Client: The target is the YcgL domain-containing protein ECA2367, possibly just one domain of it: MFCVIYRSVKRDQTYLYVEKKDDFSRVPEELMKSFGAPQLAMVLPLNGRKKLANADIEKVKLALQEQGFYLQVPPPVESLLTTPV

The starting design is an antibody Fv: VH: EVQLQESGPSLVKPSQTLSLTCSVTGDSVTSGRWSWIRKFPGNKLEYMGYIIYSGNTDYHPSLKSRISITRDTSKNQYYLQLNSVTTEDTATYYCASGPLSVWGAGTTVTVSS VL: DIVLTQSPATLSVTPGDSVSLSCRASQSLFLLLHWYQQKSHESPRLLIKYAKTLESGIPSRFSGSGSGTDFTLSINSVETEDFGMYFCQQSLYGPITFGGGTKLEIK

How does it sit?

Consultant: All structures and outcomes here are a model's predictions, plausible but never measured. Numbering is sequential along each chain; HC and LC mark the binder's heavy and light chains, and unmarked residues are the target's.

The HC lies against a helix, with salt bridges from HC Arg33 to Glu66 and HC Asp58 to Lys59. The LC covers Leu31, Phe69, Leu71, Val73 and Pro76, and LC Lys52 pairs with Glu30.

Client: What does LC p.Tyr50Phe do?

Consultant: This CDR-L2 tyrosine rests against Pro28, Gln67 and Phe69, hydrogen-bonding to Gln67. The variant outperforms the start in silico and becomes the running best, which later variants build on. Phenylalanine keeps the packing without the hydrogen bond, so this largely nonpolar spot may not repay the cost of burying a hydroxyl.

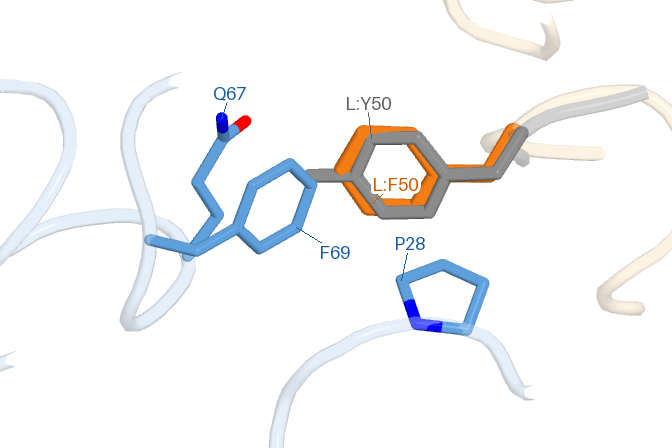
LC p.Tyr50Phe beside Pro28, Gln67 and Phe69, with the old side chain gray, the new one orange and target residues blue. Only one of the repeated predictions is pictured each time, with dashes for its possible hydrogen bonds; the text goes by what most predictions agree on, which may be fewer bonds.

Client: And LC p.Leu92Arg?

Consultant: That CDR-L3 leucine touches Leu71 and Val73. Computed binding goes down sharply. Arginine keeps Val73 and hydrogen-bonds to the Pro74 backbone, but leaves Leu71, and the HC Asp58 salt bridge also disappears. A charge probably suits this hydrophobic patch poorly.

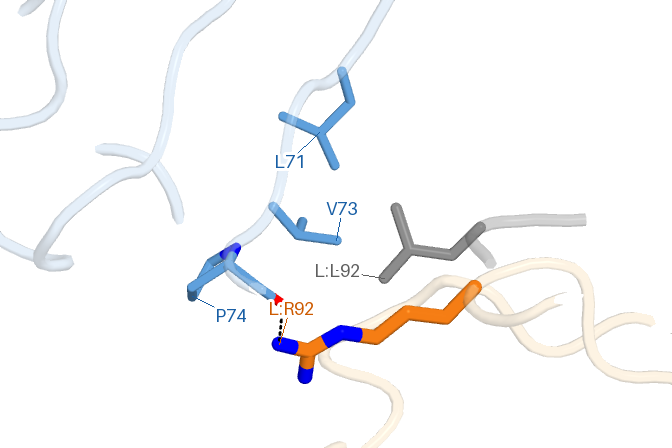
LC p.Leu92Arg with Leu71, Val73 and Pro74.

Client: What about HC p.Pro99Lys + LC p.Tyr93Lys?

Consultant: The CDR-H3 proline contacts Glu66; the CDR-L3 tyrosine lies on Val73 and Pro76 and hydrogen-bonds to the Pro74 backbone. The modelled interface deteriorates. HC Lys99 touches Glu66 without forming a salt bridge, while LC Lys93 only grazes Pro76. Losing the ring may matter, but the pair cannot apportion blame.

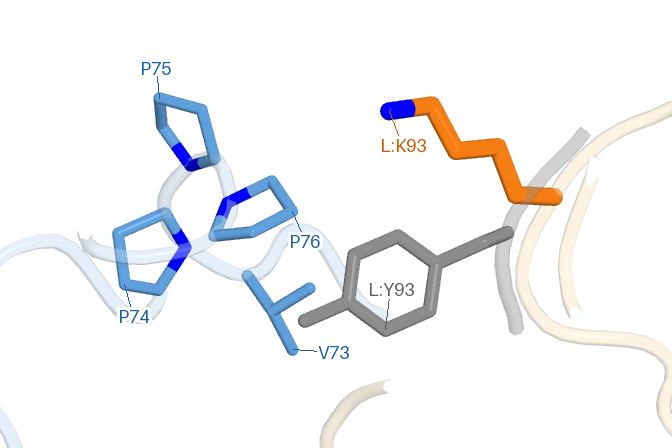
LC p.Tyr93Lys with Val73, Pro74, Pro75 and Pro76.

Client: How does HC p.Tyr50Gln + LC p.Leu31Phe fare?

Consultant: The tyrosine, in CDR-H2, meets Leu62; the leucine, in CDR-L1, meets the target's Glu30 and Leu31. By the model, this variant is much less likely to bind. The Fv shifts, HC Gln50 finds no stable partner, and LC Phe31 keeps the leucine's neighbours. Lost packing, added bulk or both could be responsible.

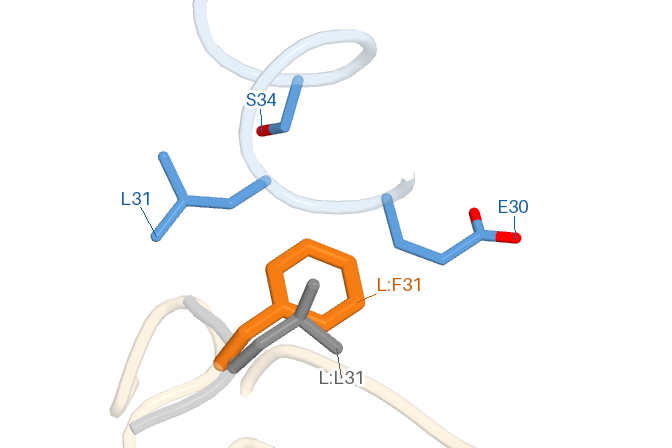
LC p.Leu31Phe with the target's Glu30, Leu31 and Ser34.

Client: And HC p.Tyr50Phe?

Consultant: This is the same tyrosine on Leu62, and the variant underperforms in silico. Phenylalanine hardly reaches Leu62. Since glutamine loses that contact too, the whole tyrosine, hydroxyl included, may be needed to span the gap.

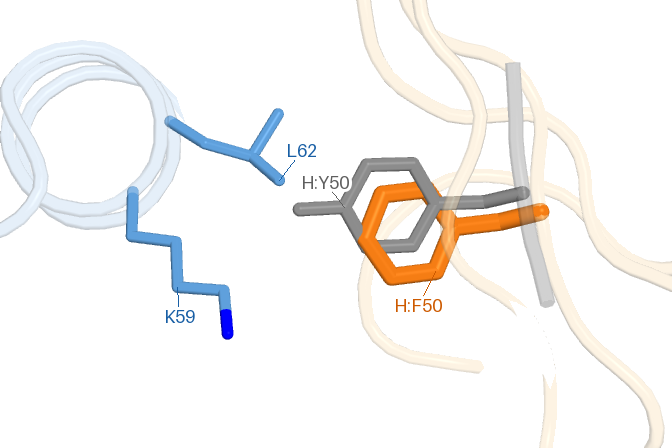
HC p.Tyr50Phe with Lys59 and Leu62.

Client: What happens with HC p.Arg33His?

Consultant: The CDR-H1 arginine leans on Leu62 and forms the salt bridge with Glu66. The modelled interface deteriorates badly. Histidine keeps Leu62 but offers Glu66 only a hydrogen bond, and HC Pro99 loses touch with that glutamate. A short, mostly neutral side chain is probably a poor substitute for a long, positive one.

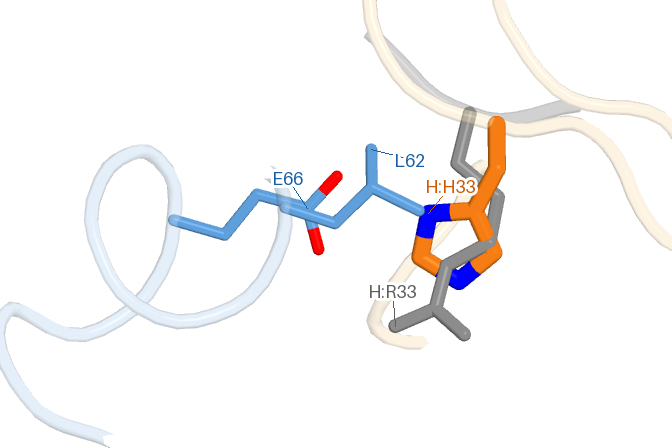
HC p.Arg33His with Leu62 and Glu66.

Client: What about LC p.Tyr93Lys alone?

Consultant: The tyrosine covers Val73 and Pro76 and bonds to the Pro74 backbone. Computed binding goes down. Lysine merely brushes the stretch from Val73 to Pro76, probably lacking the flat face that prolines favor. This mutation is thus a setback even without HC p.Pro99Lys.

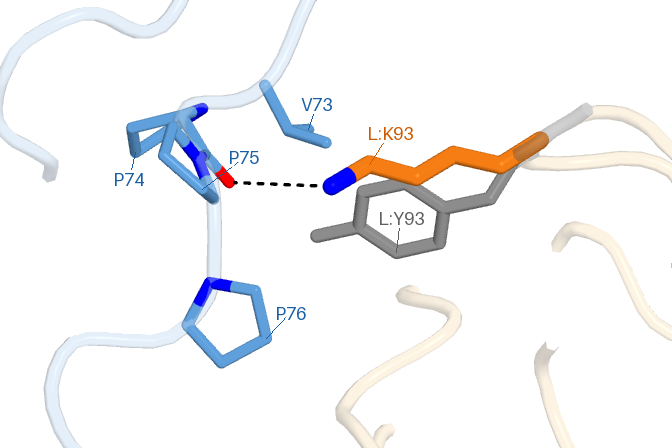
LC p.Tyr93Lys against Val73, Pro74, Pro75 and Pro76.

Client: And LC p.Tyr93Val?

Consultant: It replaces the same ring on Val73 and Pro76, and the model rates the variant less likely to bind. Valine contacts Thr82 instead, LC Gly94 makes a backbone hydrogen bond with Thr83, and LC Ile96 meets Val85. These contacts with the target's tail apparently fail to compensate for leaving the proline stretch, where LC Gln27 also loses Pro76.

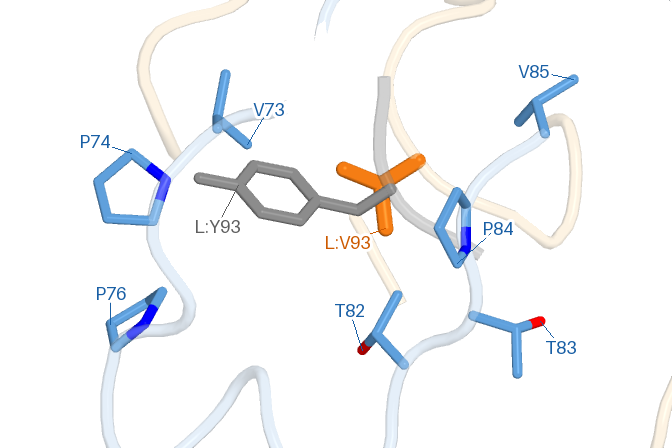
LC p.Tyr93Val with Val73, Pro74, Pro76 and the tail from Thr82 to Val85.

Client: How about LC p.Phe30Asp + LC p.Leu32Met?

Consultant: Both are in CDR-L1. The phenylalanine nestles among the target's Arg11, Leu31, Leu71 and Val73, while the leucine skims the target's Leu31 and Leu71. The pair underperforms in silico. Aspartate gains a salt bridge to Arg11 and keeps Leu71, and methionine reaches Phe69 and Leu71. That may not make up for the ring's broad coverage, though the two effects are entangled.

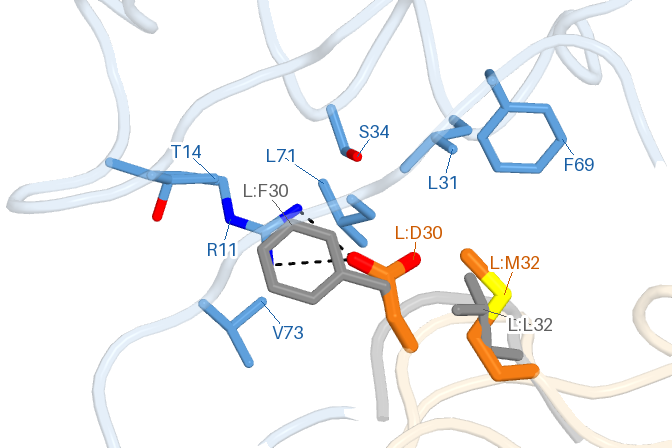
LC p.Phe30Asp + LC p.Leu32Met with the target's Arg11, Leu31, Phe69, Leu71 and Val73.

Client: What does LC p.Phe50Trp give?

Consultant: The phenylalanine sits against Pro28, Gln67 and Phe69. With tryptophan, the modelled interface deteriorates. The partners are unchanged, so the contacts do not explain it; perhaps the site prefers a compact ring with no polar group.

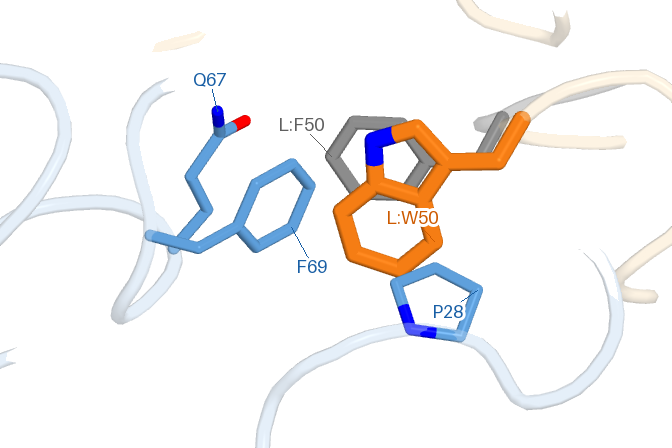
LC p.Phe50Trp with Pro28, Gln67 and Phe69.

Client: And LC p.Phe30Asp by itself?

Consultant: Again the ring among the target's Arg11, Leu31, Leu71 and Val73 is replaced. Computed binding falls. Aspartate pairs with Arg11 and retains the leucines but loses Val73. The pocket seems to value nonpolar bulk above a salt bridge.

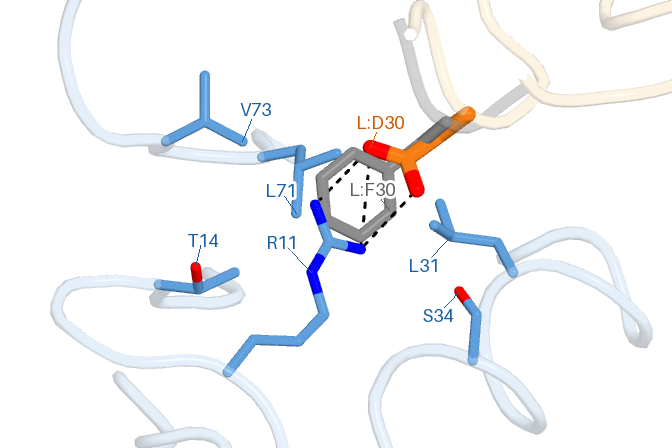
LC p.Phe30Asp with the target's Arg11, Leu31, Leu71 and Val73.

Client: What about LC p.Leu92Ile?

Consultant: The leucine contacts Leu71 and Val73. The variant performs about the same in silico, so leucine stays. Isoleucine keeps both partners. Alongside the arginine result, this suggests that hydrophobic character matters more here than exact branching.

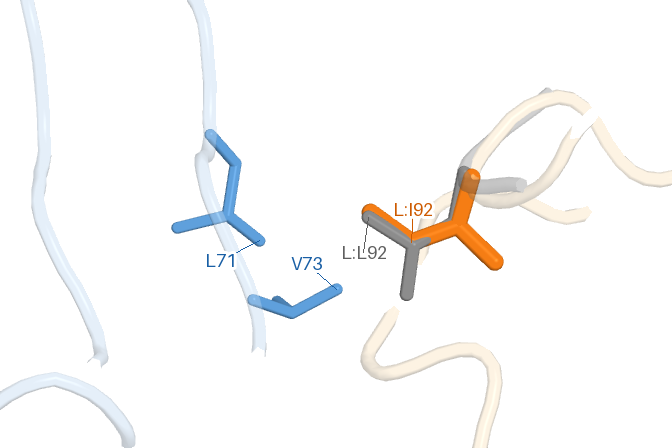
LC p.Leu92Ile with Leu71 and Val73.

Client: And LC p.Tyr93Glu?

Consultant: This swaps out the tyrosine that lies on Val73 and Pro76 and bonds to Pro74. The variant is less likely to bind, by the model. Glutamate makes no lasting contact. With either charge and a small hydrophobe all falling short, the loop probably wants tyrosine's ring and hydrogen bond.

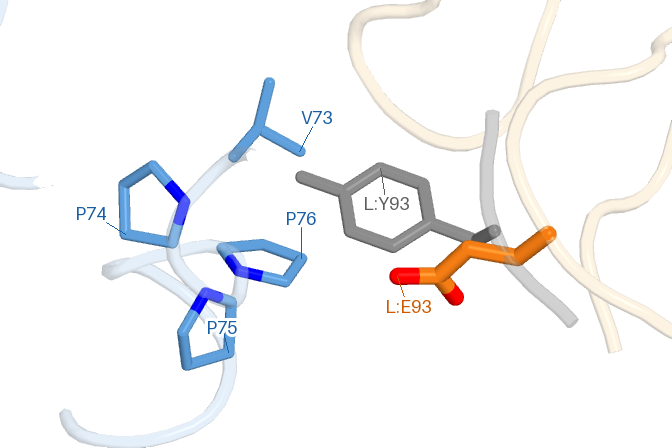
LC p.Tyr93Glu with Val73, Pro74, Pro75 and Pro76.

Client: How does HC p.Tyr53Trp do?

Consultant: In the running best, this CDR-H2 tyrosine touches Leu62. Computed binding goes up, and the variant becomes the running best. Tryptophan spreads over Lys61, Leu62 and Gln65, and HC Arg33 regains close packing with Glu66. The broader ring likely covers more of the helix face, including the nonpolar stems of lysine and glutamine.

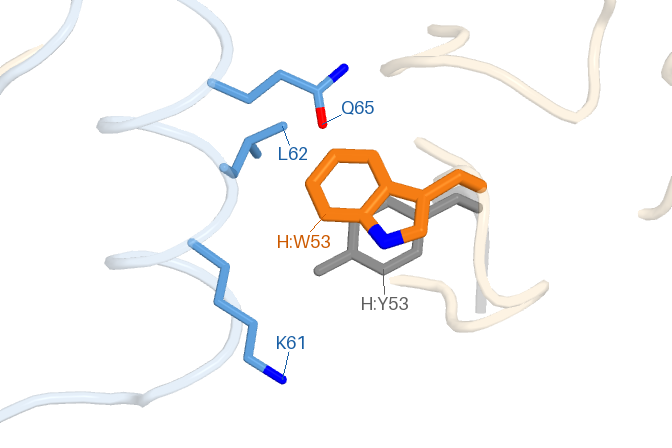
HC p.Tyr53Trp with Lys61, Leu62 and Gln65.

Client: And HC p.Asn56His + LC p.Phe30Trp?

Consultant: The CDR-H2 asparagine rests on Glu58 and hydrogen-bonds to it; the phenylalanine occupies the pocket of the target's Arg11, Leu31, Leu71 and Val73. The modelled interface improves, and both mutations are kept. Histidine stays on Glu58 without the hydrogen bond. Tryptophan keeps the old partners and adds Thr14, Ser34 and Phe35. Fuller filling of the pocket is a plausible reason, but neither mutation appears alone, so neither can take the credit.

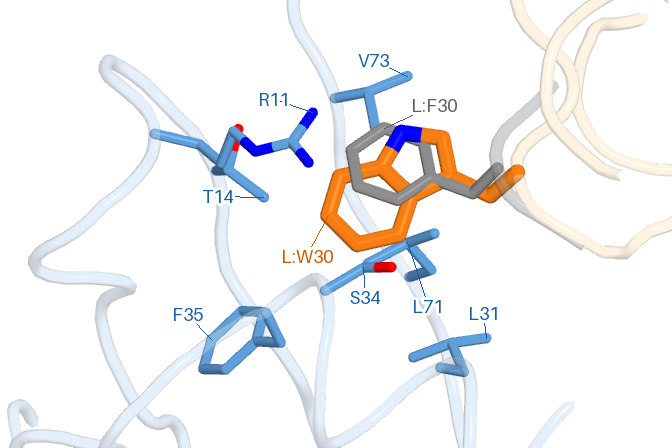
LC p.Phe30Trp with the target's Arg11, Thr14, Leu31, Ser34, Phe35, Leu71 and Val73.

Client: Which design is best overall?

Consultant: The one carrying HC p.Tyr53Trp + HC p.Asn56His + LC p.Phe30Trp + LC p.Tyr50Phe. It far outperforms the start in silico, and its interface is predicted with confidence: VH: EVQLQESGPSLVKPSQTLSLTCSVTGDSVTSGRWSWIRKFPGNKLEYMGYIIWSGHTDYHPSLKSRISITRDTSKNQYYLQLNSVTTEDTATYYCASGPLSVWGAGTTVTVSS VL: DIVLTQSPATLSVTPGDSVSLSCRASQSLWLLLHWYQQKSHESPRLLIKFAKTLESGIPSRFSGSGSGTDFTLSINSVETEDFGMYFCQQSLYGPITFGGGTKLEIK

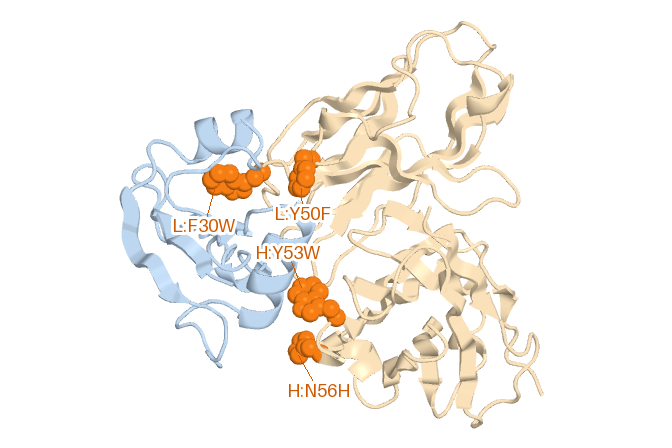
The whole final complex, with the target pale blue, the binder pale orange and side chains that differ from the start as orange spheres.

Client: So what does this target want from a binder?

Consultant: The predictions favor aromatic rings sized to each site, together with a charge pair at the helix. On the HC, that means arginine at 33 for Glu66, tyrosine at 50 to reach Leu62, and tryptophan at 53 across Lys61, Leu62 and Gln65. The salt bridges from HC Asp58 and LC Lys52 are present in the best design, though no variant tests them directly.

On the LC, they favor a large aromatic at 30 in the pocket by the target's Leu31 and Leu71, phenylalanine at 50 beside Pro28 and Phe69, leucine or isoleucine at 92, and tyrosine at 93 along the prolines.

They argue against aspartate at LC 30, arginine at LC 92, charged or small residues at LC 93, tryptophan at LC 50, and shorter side chains at HC 33 or HC 50. On this target's nonpolar patches, a new salt bridge or hydrogen bond is not predicted to repay lost packing.